Q: The target is the ribosomal silencing factor RsfS from unclassified Candidatus Margulisiibacteriota.

Target sequence: MLKTEELIEIITNEAEALKANEIEVYDVSKQSNIVDYFIICSGTSNVHVESIANRISDKLREVHEKVSLDGTKSSKWIVIDVGPVMVHVMGVEERSKYNLEQIWKNSSIIYH

Starting minibinder: QDELDSTLETLQLFLETMMKNSGIDVDEYKKKIKKVFDKFKNSSDKDYKTLAEIAKEEFGDEELDDEEKELLEFFLIFLKILFRRLRRLERRR

Backbone model:
């Protein structure tokens, strides 16, 4: 199993490679017992969201991580569950609408 | 136990945030959410399928508009993921 820092680096690098928008990493371990890191990024279309999520999950599986990927039928929102990290890949409109980042307003922000 | 309570708190926080930001009246659904969690805590099985069934019964989709239906879809995804993580923690005890 990879260290958490290595997981985050892989996830952010693959998201950047596909030009995901506004990649943010939150350390939420002091606010949650279930998740340590919340990563969020956005795509400009449902196809782009799918591509980002599939790229991340494929890379993580190549390095032998157990990855679960769940998304809406429209692919406007896909969640990747890997170790202590939960990754949200959302459409730009859906991300702005729901503003899930506000839940973690008191968390440390890690920007690559 | 503490992990279950933390999981339900996380679910409630996500759901209330999404409702508030979608312009949905959070107070209208608060009682239903509490009822779902209370029924689940009193159930014999503490798994994802049981909670999903209780939630579906309480919220029924025939009175939901398109936005509320989309929100329910997102919520069910979170429910599945958080309970998978909860079961992982329970195996370690």
């Amino acid at each position: 199993m990879l260290k958490t820092e290595e997981l985050i680096e892989i996830i952010t690098n693959e998201a950047e490679a596909l030009k995901a928008n506004e990649i943010e990493v939150y350390d939420v371990s002091k606010q949650s017992n279930i998740v340590d890191y919340f990563i969020i990024c956005s795509g400009t279309s449902n196809v782009h969201v799918e591509s980002i999520a599939n790229r991340i999950s494929d890379k993580l599986r190549e390095v032998h991580e157990k990855v679960s990927l769940d998304g809406t039928k429209s692919s406007k929102w896909i969640v990747i569950d890997v170790g202590p990290v939960m990754v949200h890949v959302m459409g730009v409109e859906e991300r702005s609408k729901y503003n899930l980042e506000q839940i973690w307003k008191n968390s440390s922000i890690i920007y690559h | 136990q503490d992990e279950l309570d933390s999981t339900l708190e996380t679910l409630q926080l996500f759901l209330e945030t999404m409702m508030k930001n979608s312009g949905i009246d959070v107070d209208e659904y608060k009682k239903k959410i509490k009822k779902v969690f209370d029924k689940f805590k009193n159930s014999s099985d503490k798994d994802y399928k049981t909670l999903a069934e209780i939630a579906k019964e309480e919220f029924g989709d025939e009175e939901l508009d398109d936005e509320e239906k989309e929100l329910l879809e997102f919520f069910l995804i979170f429910l599945k993921i958080l309970f998978r993580r909860l079961r992982r923690l329970e195996r370690r005890r």

A: Every structure and binding outcome here comes from computation rather than experiment.

Q: How does the binder mutation pair Arg85Phe+Leu89Phe compare with the starting baseline?

A: It is predicted to underperform. Binder Arg85 forms a salt bridge with target Asp81 and hydrogen bonds to the target backbone at Ile34 and Gly83. Phe85 packs there but makes none of these bonds, and Phe89's packing against target Asn33 apparently cannot compensate.

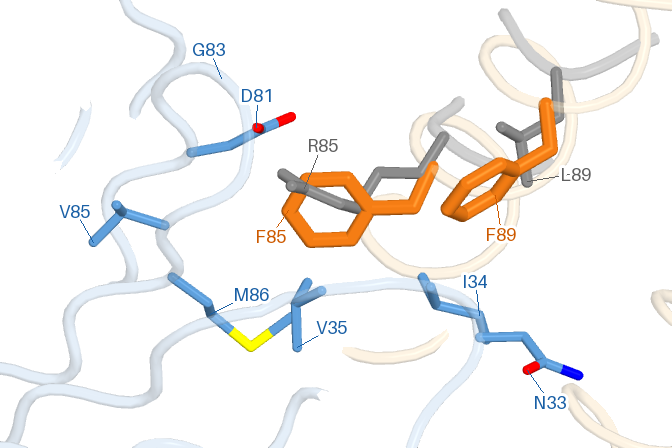
Arg85Phe+Leu89Phe, with old side chains gray, new ones orange and target residues, including Asn33, Ile34 and Asp81, blue. Throughout, dashed lines are the polar contacts of just the one model drawn; the description keeps to bonds found in a majority of the models.

Q: Any binding penalty from Glu3Phe+Asn21Ser+Arg85Phe?

A: Yes, a predicted penalty. The variant cannot be placed reliably, so its contacts are unknown. The mutations remove Arg85 and also Asn21, which hydrogen-bonds to target Gln102 and the backbone of Tyr98.

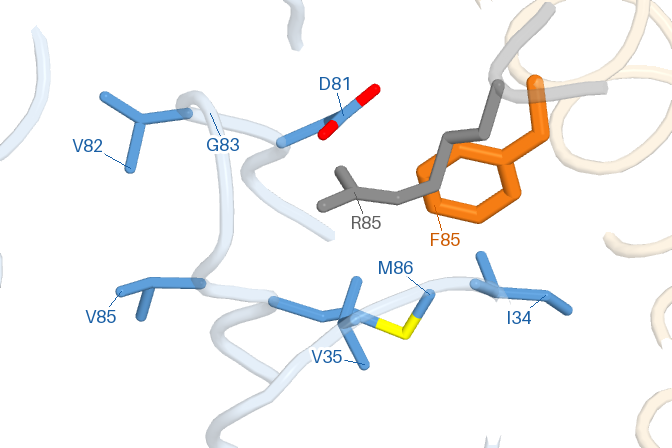
Arg85Phe near target Ile34, Asp81 and Gly83.

Q: What is the verdict on Glu73Arg+Ile77Ser+Phe78Gly?

A: Very unfavourable; predicted binding drops sharply. The original residues cover target Asp70 to Lys73, plus Trp77, Met86 and His88. No dependable structure emerges, though serine and glycine could plausibly weaken the binder's fourth helix.

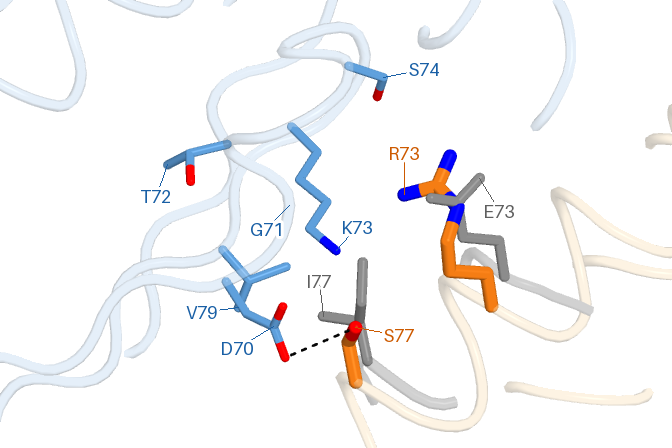
Glu73Arg+Ile77Ser near target Asp70, Thr72 and Lys73.

Q: Is Ile77Val+Phe78Asn a gain or a loss?

A: A predicted gain, and it becomes the baseline. Val77 keeps isoleucine's contacts and adds target Val79, while Asn78 largely gives up the old ring's packing. Elsewhere, binder Glu70 gains a salt bridge with target Lys76. Smaller side chains may let the helix settle better, but neither mutation is tested alone.

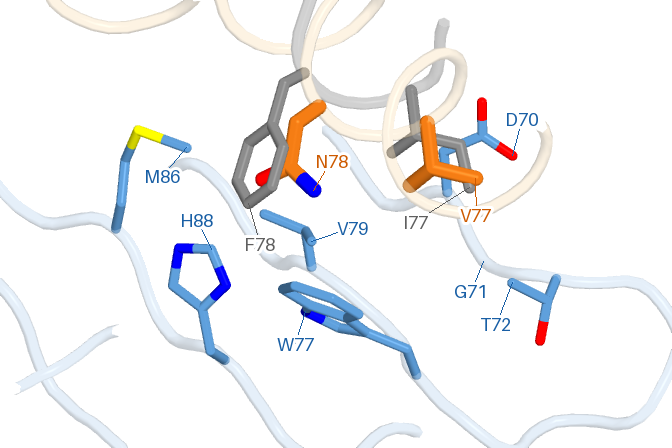
Ile77Val+Phe78Asn near target Trp77, Val79 and His88.

Q: Evaluate Phe74His against that baseline.

A: It is expected to outperform it, and is carried forward. His74 retains packing against target Thr72, Trp77 and Tyr98 but leaves Lys76 and Glu94, while binder Leu71 reaches target Tyr98. A smaller, more polar ring may suit this aromatic patch bordered by charges.

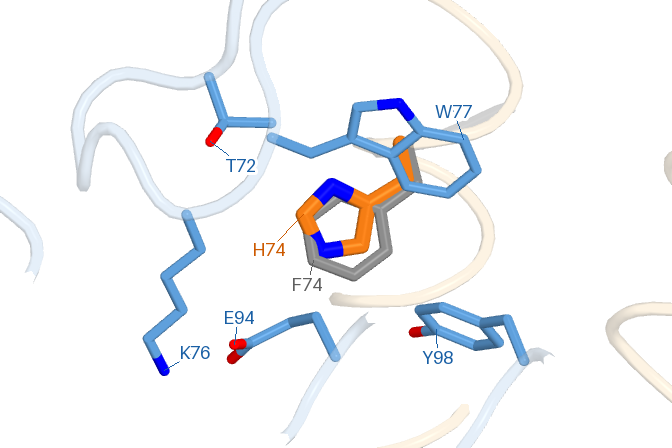
Phe74His near target Trp77, Glu94 and Tyr98.

Q: Any penalty from Ser6Glu?

A: None predicted, and no bonus either, so the baseline stays. In the first helix, Ser6 hydrogen-bonds to target Asn33. Glu6 also reaches target Ser32 and Ile34, but the extra contacts bring no clear benefit.

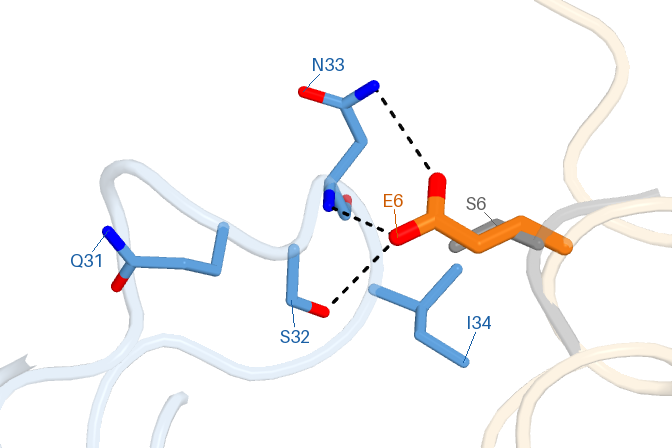
Ser6Glu near target Ser32, Asn33 and Ile34.

Q: What verdict would you give Ser6Glu+Asn21Ser+Leu89Lys?

A: Unfavourable; computed binding goes down. Ser21 keeps the hydrogen bond to target Tyr98's backbone but loses the one to Gln102, and Lys89 gives up leucine's packing against target Ile34. Since Ser6Glu alone is neutral, these losses are the likelier causes.

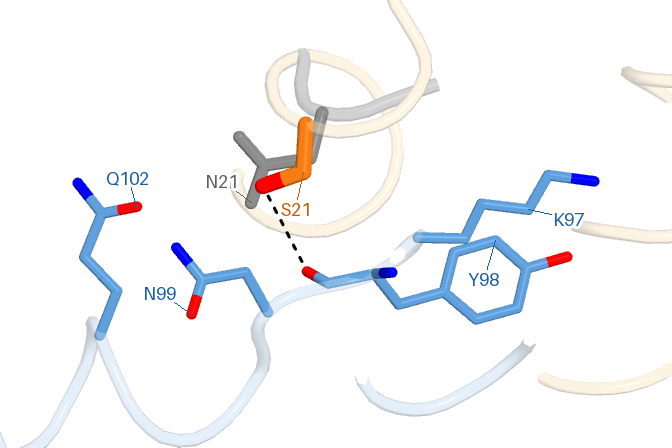
Asn21Ser near target Tyr98 and Gln102.

Q: Does Glu70Asp+Arg85Tyr come out as a gain or a loss?

A: A large predicted loss. Tyr85 still touches target Ile34 and Val35 but lacks arginine's salt bridge and backbone hydrogen bonds. The shorter Asp70 on the binder keeps its bridge to target Lys76 and loses Lys97. Both changes may contribute.

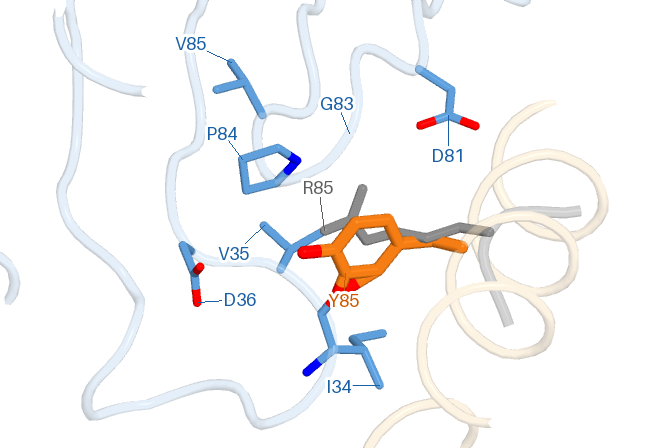
Arg85Tyr near target Ile34, Val35 and Asp81.

Q: How does Glu70Asp+Asn78Tyr compare with the baseline?

A: It is predicted to fall far short. Binder Asp70 now holds target Lys97 but loses Lys76. Tyr78 restores packing against target Trp77, Met86 and His88, while binder Leu71 loses target Tyr98. Bulk at position 78 may shift the helix, although this trial cannot separate the mutations.

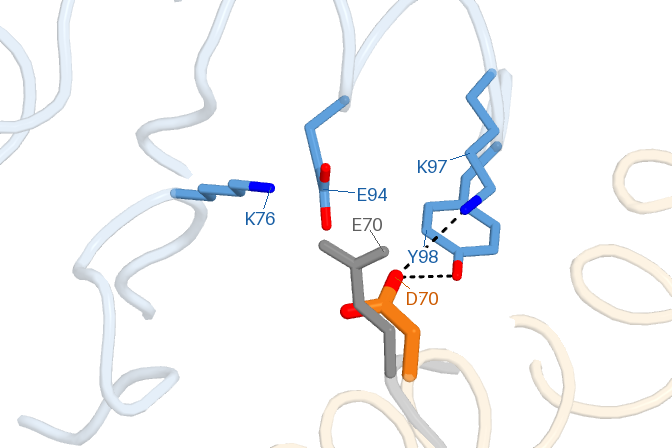
Glu70Asp near target Lys76, Glu94 and Lys97.

Q: Does Thr7Val+Phe14Ile carry any penalty?

A: Neither a penalty nor a bonus is predicted, and it is not kept. Val7 touches target Ile34 as threonine does. Ile14 loses target Trp104 but retains Leu100 and Ile103, which may be enough hydrophobic contact.

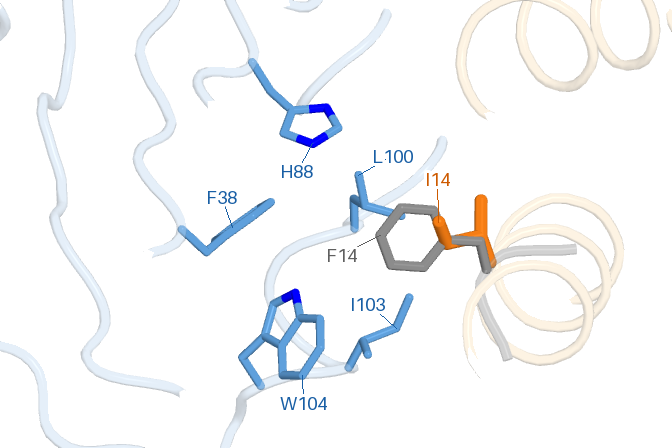
Phe14Ile near target Leu100, Ile103 and Trp104.

Q: Your verdict on Val77Leu+Asn78Arg?

A: Strongly unfavourable; modelled binding falls steeply. In the baseline, Val77 lies against target Asp70, Gly71 and Val79, and Asn78 only grazes the surface. Larger residues might crowd the site, but without a trustworthy structure that remains a guess.

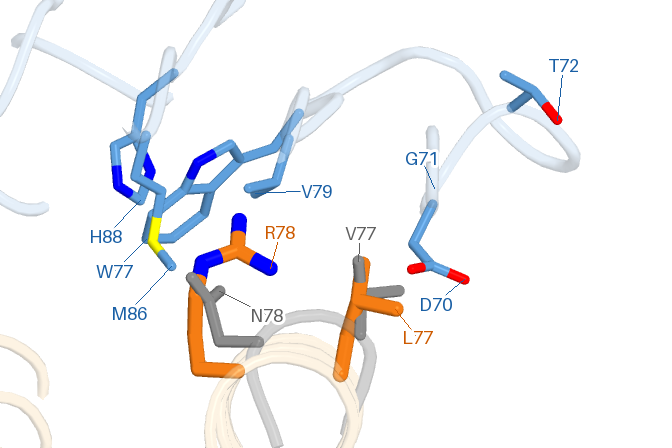
Val77Leu+Asn78Arg near target Gly71, Trp77 and Val79.

Q: Is Arg85Phe alone a gain or a loss?

A: A large loss, by prediction. Phenylalanine packs against target Val35, Asp81, Pro84, Val85 and Met86, but the Asp81 salt bridge and backbone hydrogen bonds vanish. This isolates the mutation and suggests that packing cannot replace arginine's charge and hydrogen-bond donors.

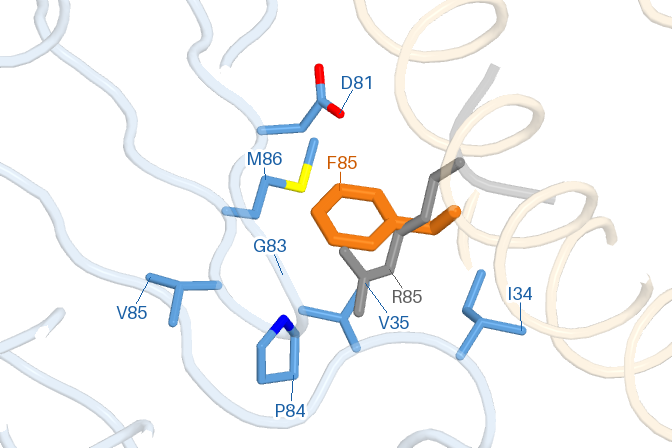
Arg85Phe near target Asp81, Pro84 and Met86.

Q: Evaluate Glu53Arg+Glu67Asp+Ile81Val against the baseline.

A: It is predicted to do better and becomes the new baseline. Asp67 forms a salt bridge with target Lys97, which Glu67 hardly contacts. Val81 trades target Ser68 and Leu69 for Asp81 and Met86. Binder position 53 has no consistent contact before or after, and no single mutation can take the credit.

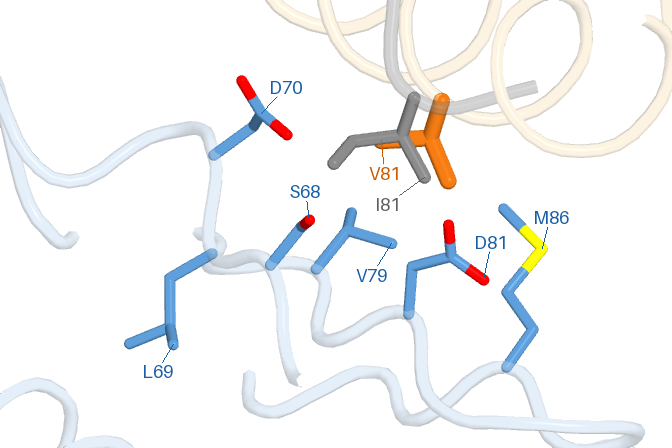
Ile81Val near target Ser68, Val79 and Met86.

Q: Any binding penalty from Val77Leu+Lys80Asn+Arg84Ala?

A: Yes, a heavy predicted one. Binder Lys80 and Arg84 both form salt bridges with target Asp70. Asn80 offers only a hydrogen bond, and Ala84 does not reach it. Leu77 adds contact with target Trp77, but the lost charge pairing probably matters more.

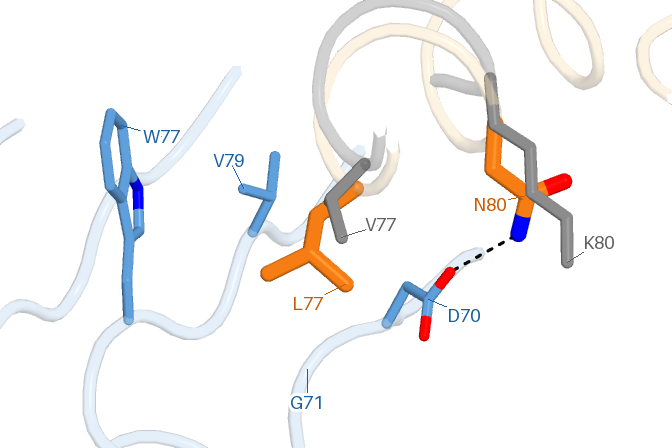
Val77Leu+Lys80Asn near target Asp70, Gly71 and Trp77.

Q: What is the verdict on Lys80Arg+Arg88Asn?

A: Unfavourable; expected binding goes down. Arg80 preserves the bridge to target Asp70, whereas Asn88 loses arginine's bonds to target Asp81 and the Gly83 backbone. That makes position 88 the likelier cause.

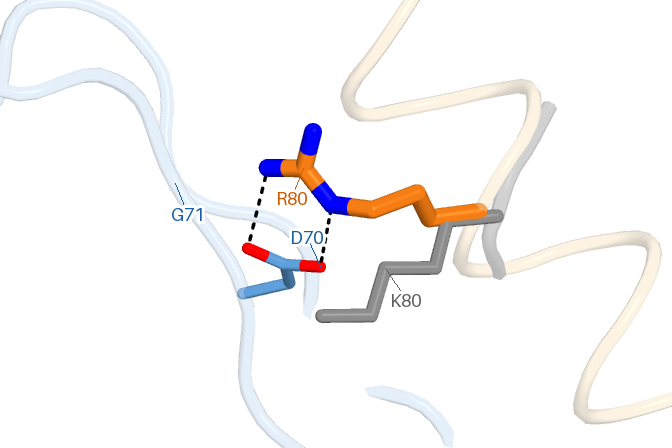
Lys80Arg near target Asp70 and Gly71.

Q: Would you call Phe14His a gain or a loss?

A: A predicted loss. His14 keeps target Leu100 and Ile103 and loses Trp104. Ile14 does the same in a neutral trial, so histidine's polarity in a hydrophobic patch seems a better explanation than the missing contact.

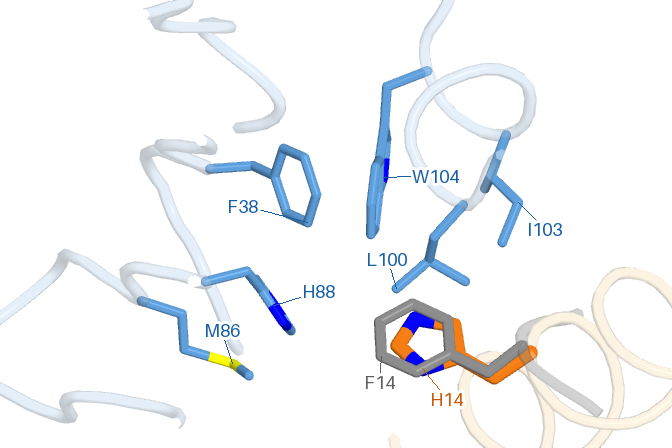
Phe14His near target Leu100, Ile103 and Trp104.

Q: How does Phe14Thr+Arg85Phe fare against the baseline?

A: It is predicted to underperform by a wide margin. Thr14 retains only target Ile103 from that patch, and Phe85 again forfeits arginine's polar bonds. Arg85Phe alone is very costly on the previous baseline, so threonine's share is unclear.

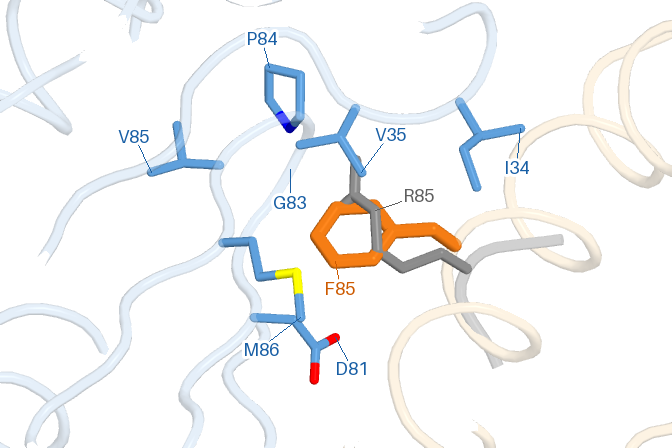
Arg85Phe near target Val35, Asp81 and Gly83.

Q: Any penalty from Ser6Glu+Ser22Ala?

A: None; it is a predicted bonus, and both mutations are kept. Glu6 retains serine's bond to the target backbone at Asn33 and adds hydrogen bonds to target Ser32 and the Ile34 backbone. Ala22 touches target Lys97 and Tyr98 as serine does, and may stabilize its helix. Ser6Glu alone is neutral on an earlier baseline, so the gain could reflect alanine, the combination or the changed background.

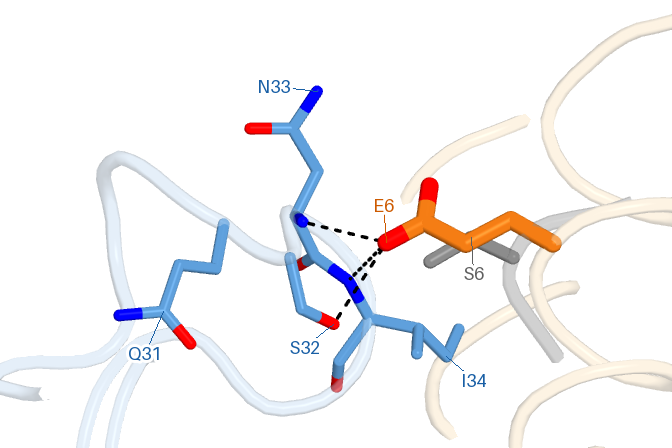
Ser6Glu near target Ser32, Asn33 and Ile34.

Q: Which design is best overall?

A: The one carrying Ser6Glu+Ser22Ala+Glu53Arg+Glu67Asp+Phe74His+Ile77Val+Phe78Asn+Ile81Val. It is predicted to bind far better than the start, with a confidently modelled interface.

Final sequence: QDELDETLETLQLFLETMMKNAGIDVDEYKKKIKKVFDKFKNSSDKDYKTLARIAKEEFGDEELDDDEKELLEHFLVNLKVLFRRLRRLERRR

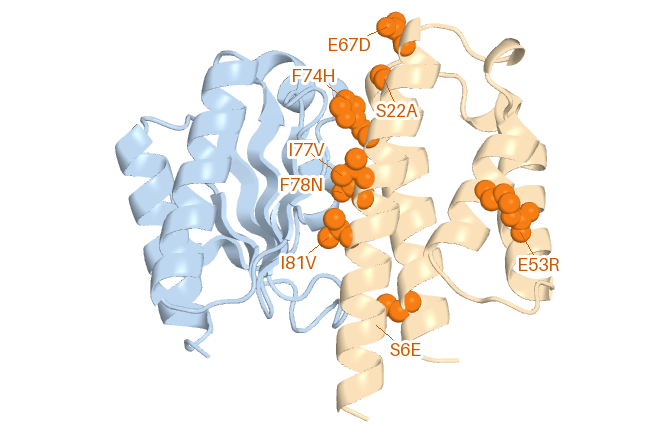
The final complex, with the target pale blue, the binder pale orange and side chains that differ from the start as orange spheres.

Q: What does this target want from a binder?

A: The predictions favour positive charges along the binder's fourth helix: Lys80 and Arg84 facing target Asp70, and Arg84, Arg85 and Arg88 facing target Asp81. The evidence is clearest for Arg85, which also hydrogen-bonds to the target backbone. Earlier in that helix, they favour histidine at 74 against target Trp77 and Tyr98. Combined mutations also support compact residues at 77, 78 and 81, and acidic Asp67 and Glu70 opposite target Lys97 and Lys76.

On the first helix, they favour a hydrophobic residue at 14 against target Leu100 and Ile103, and probably Asn21 for its bond to target Gln102. They argue against aromatics at 85, polar residues at 14 and removing the basic side chains, and more tentatively against bulk at 77 and 78. Extra contacts alone do not reliably improve predicted binding.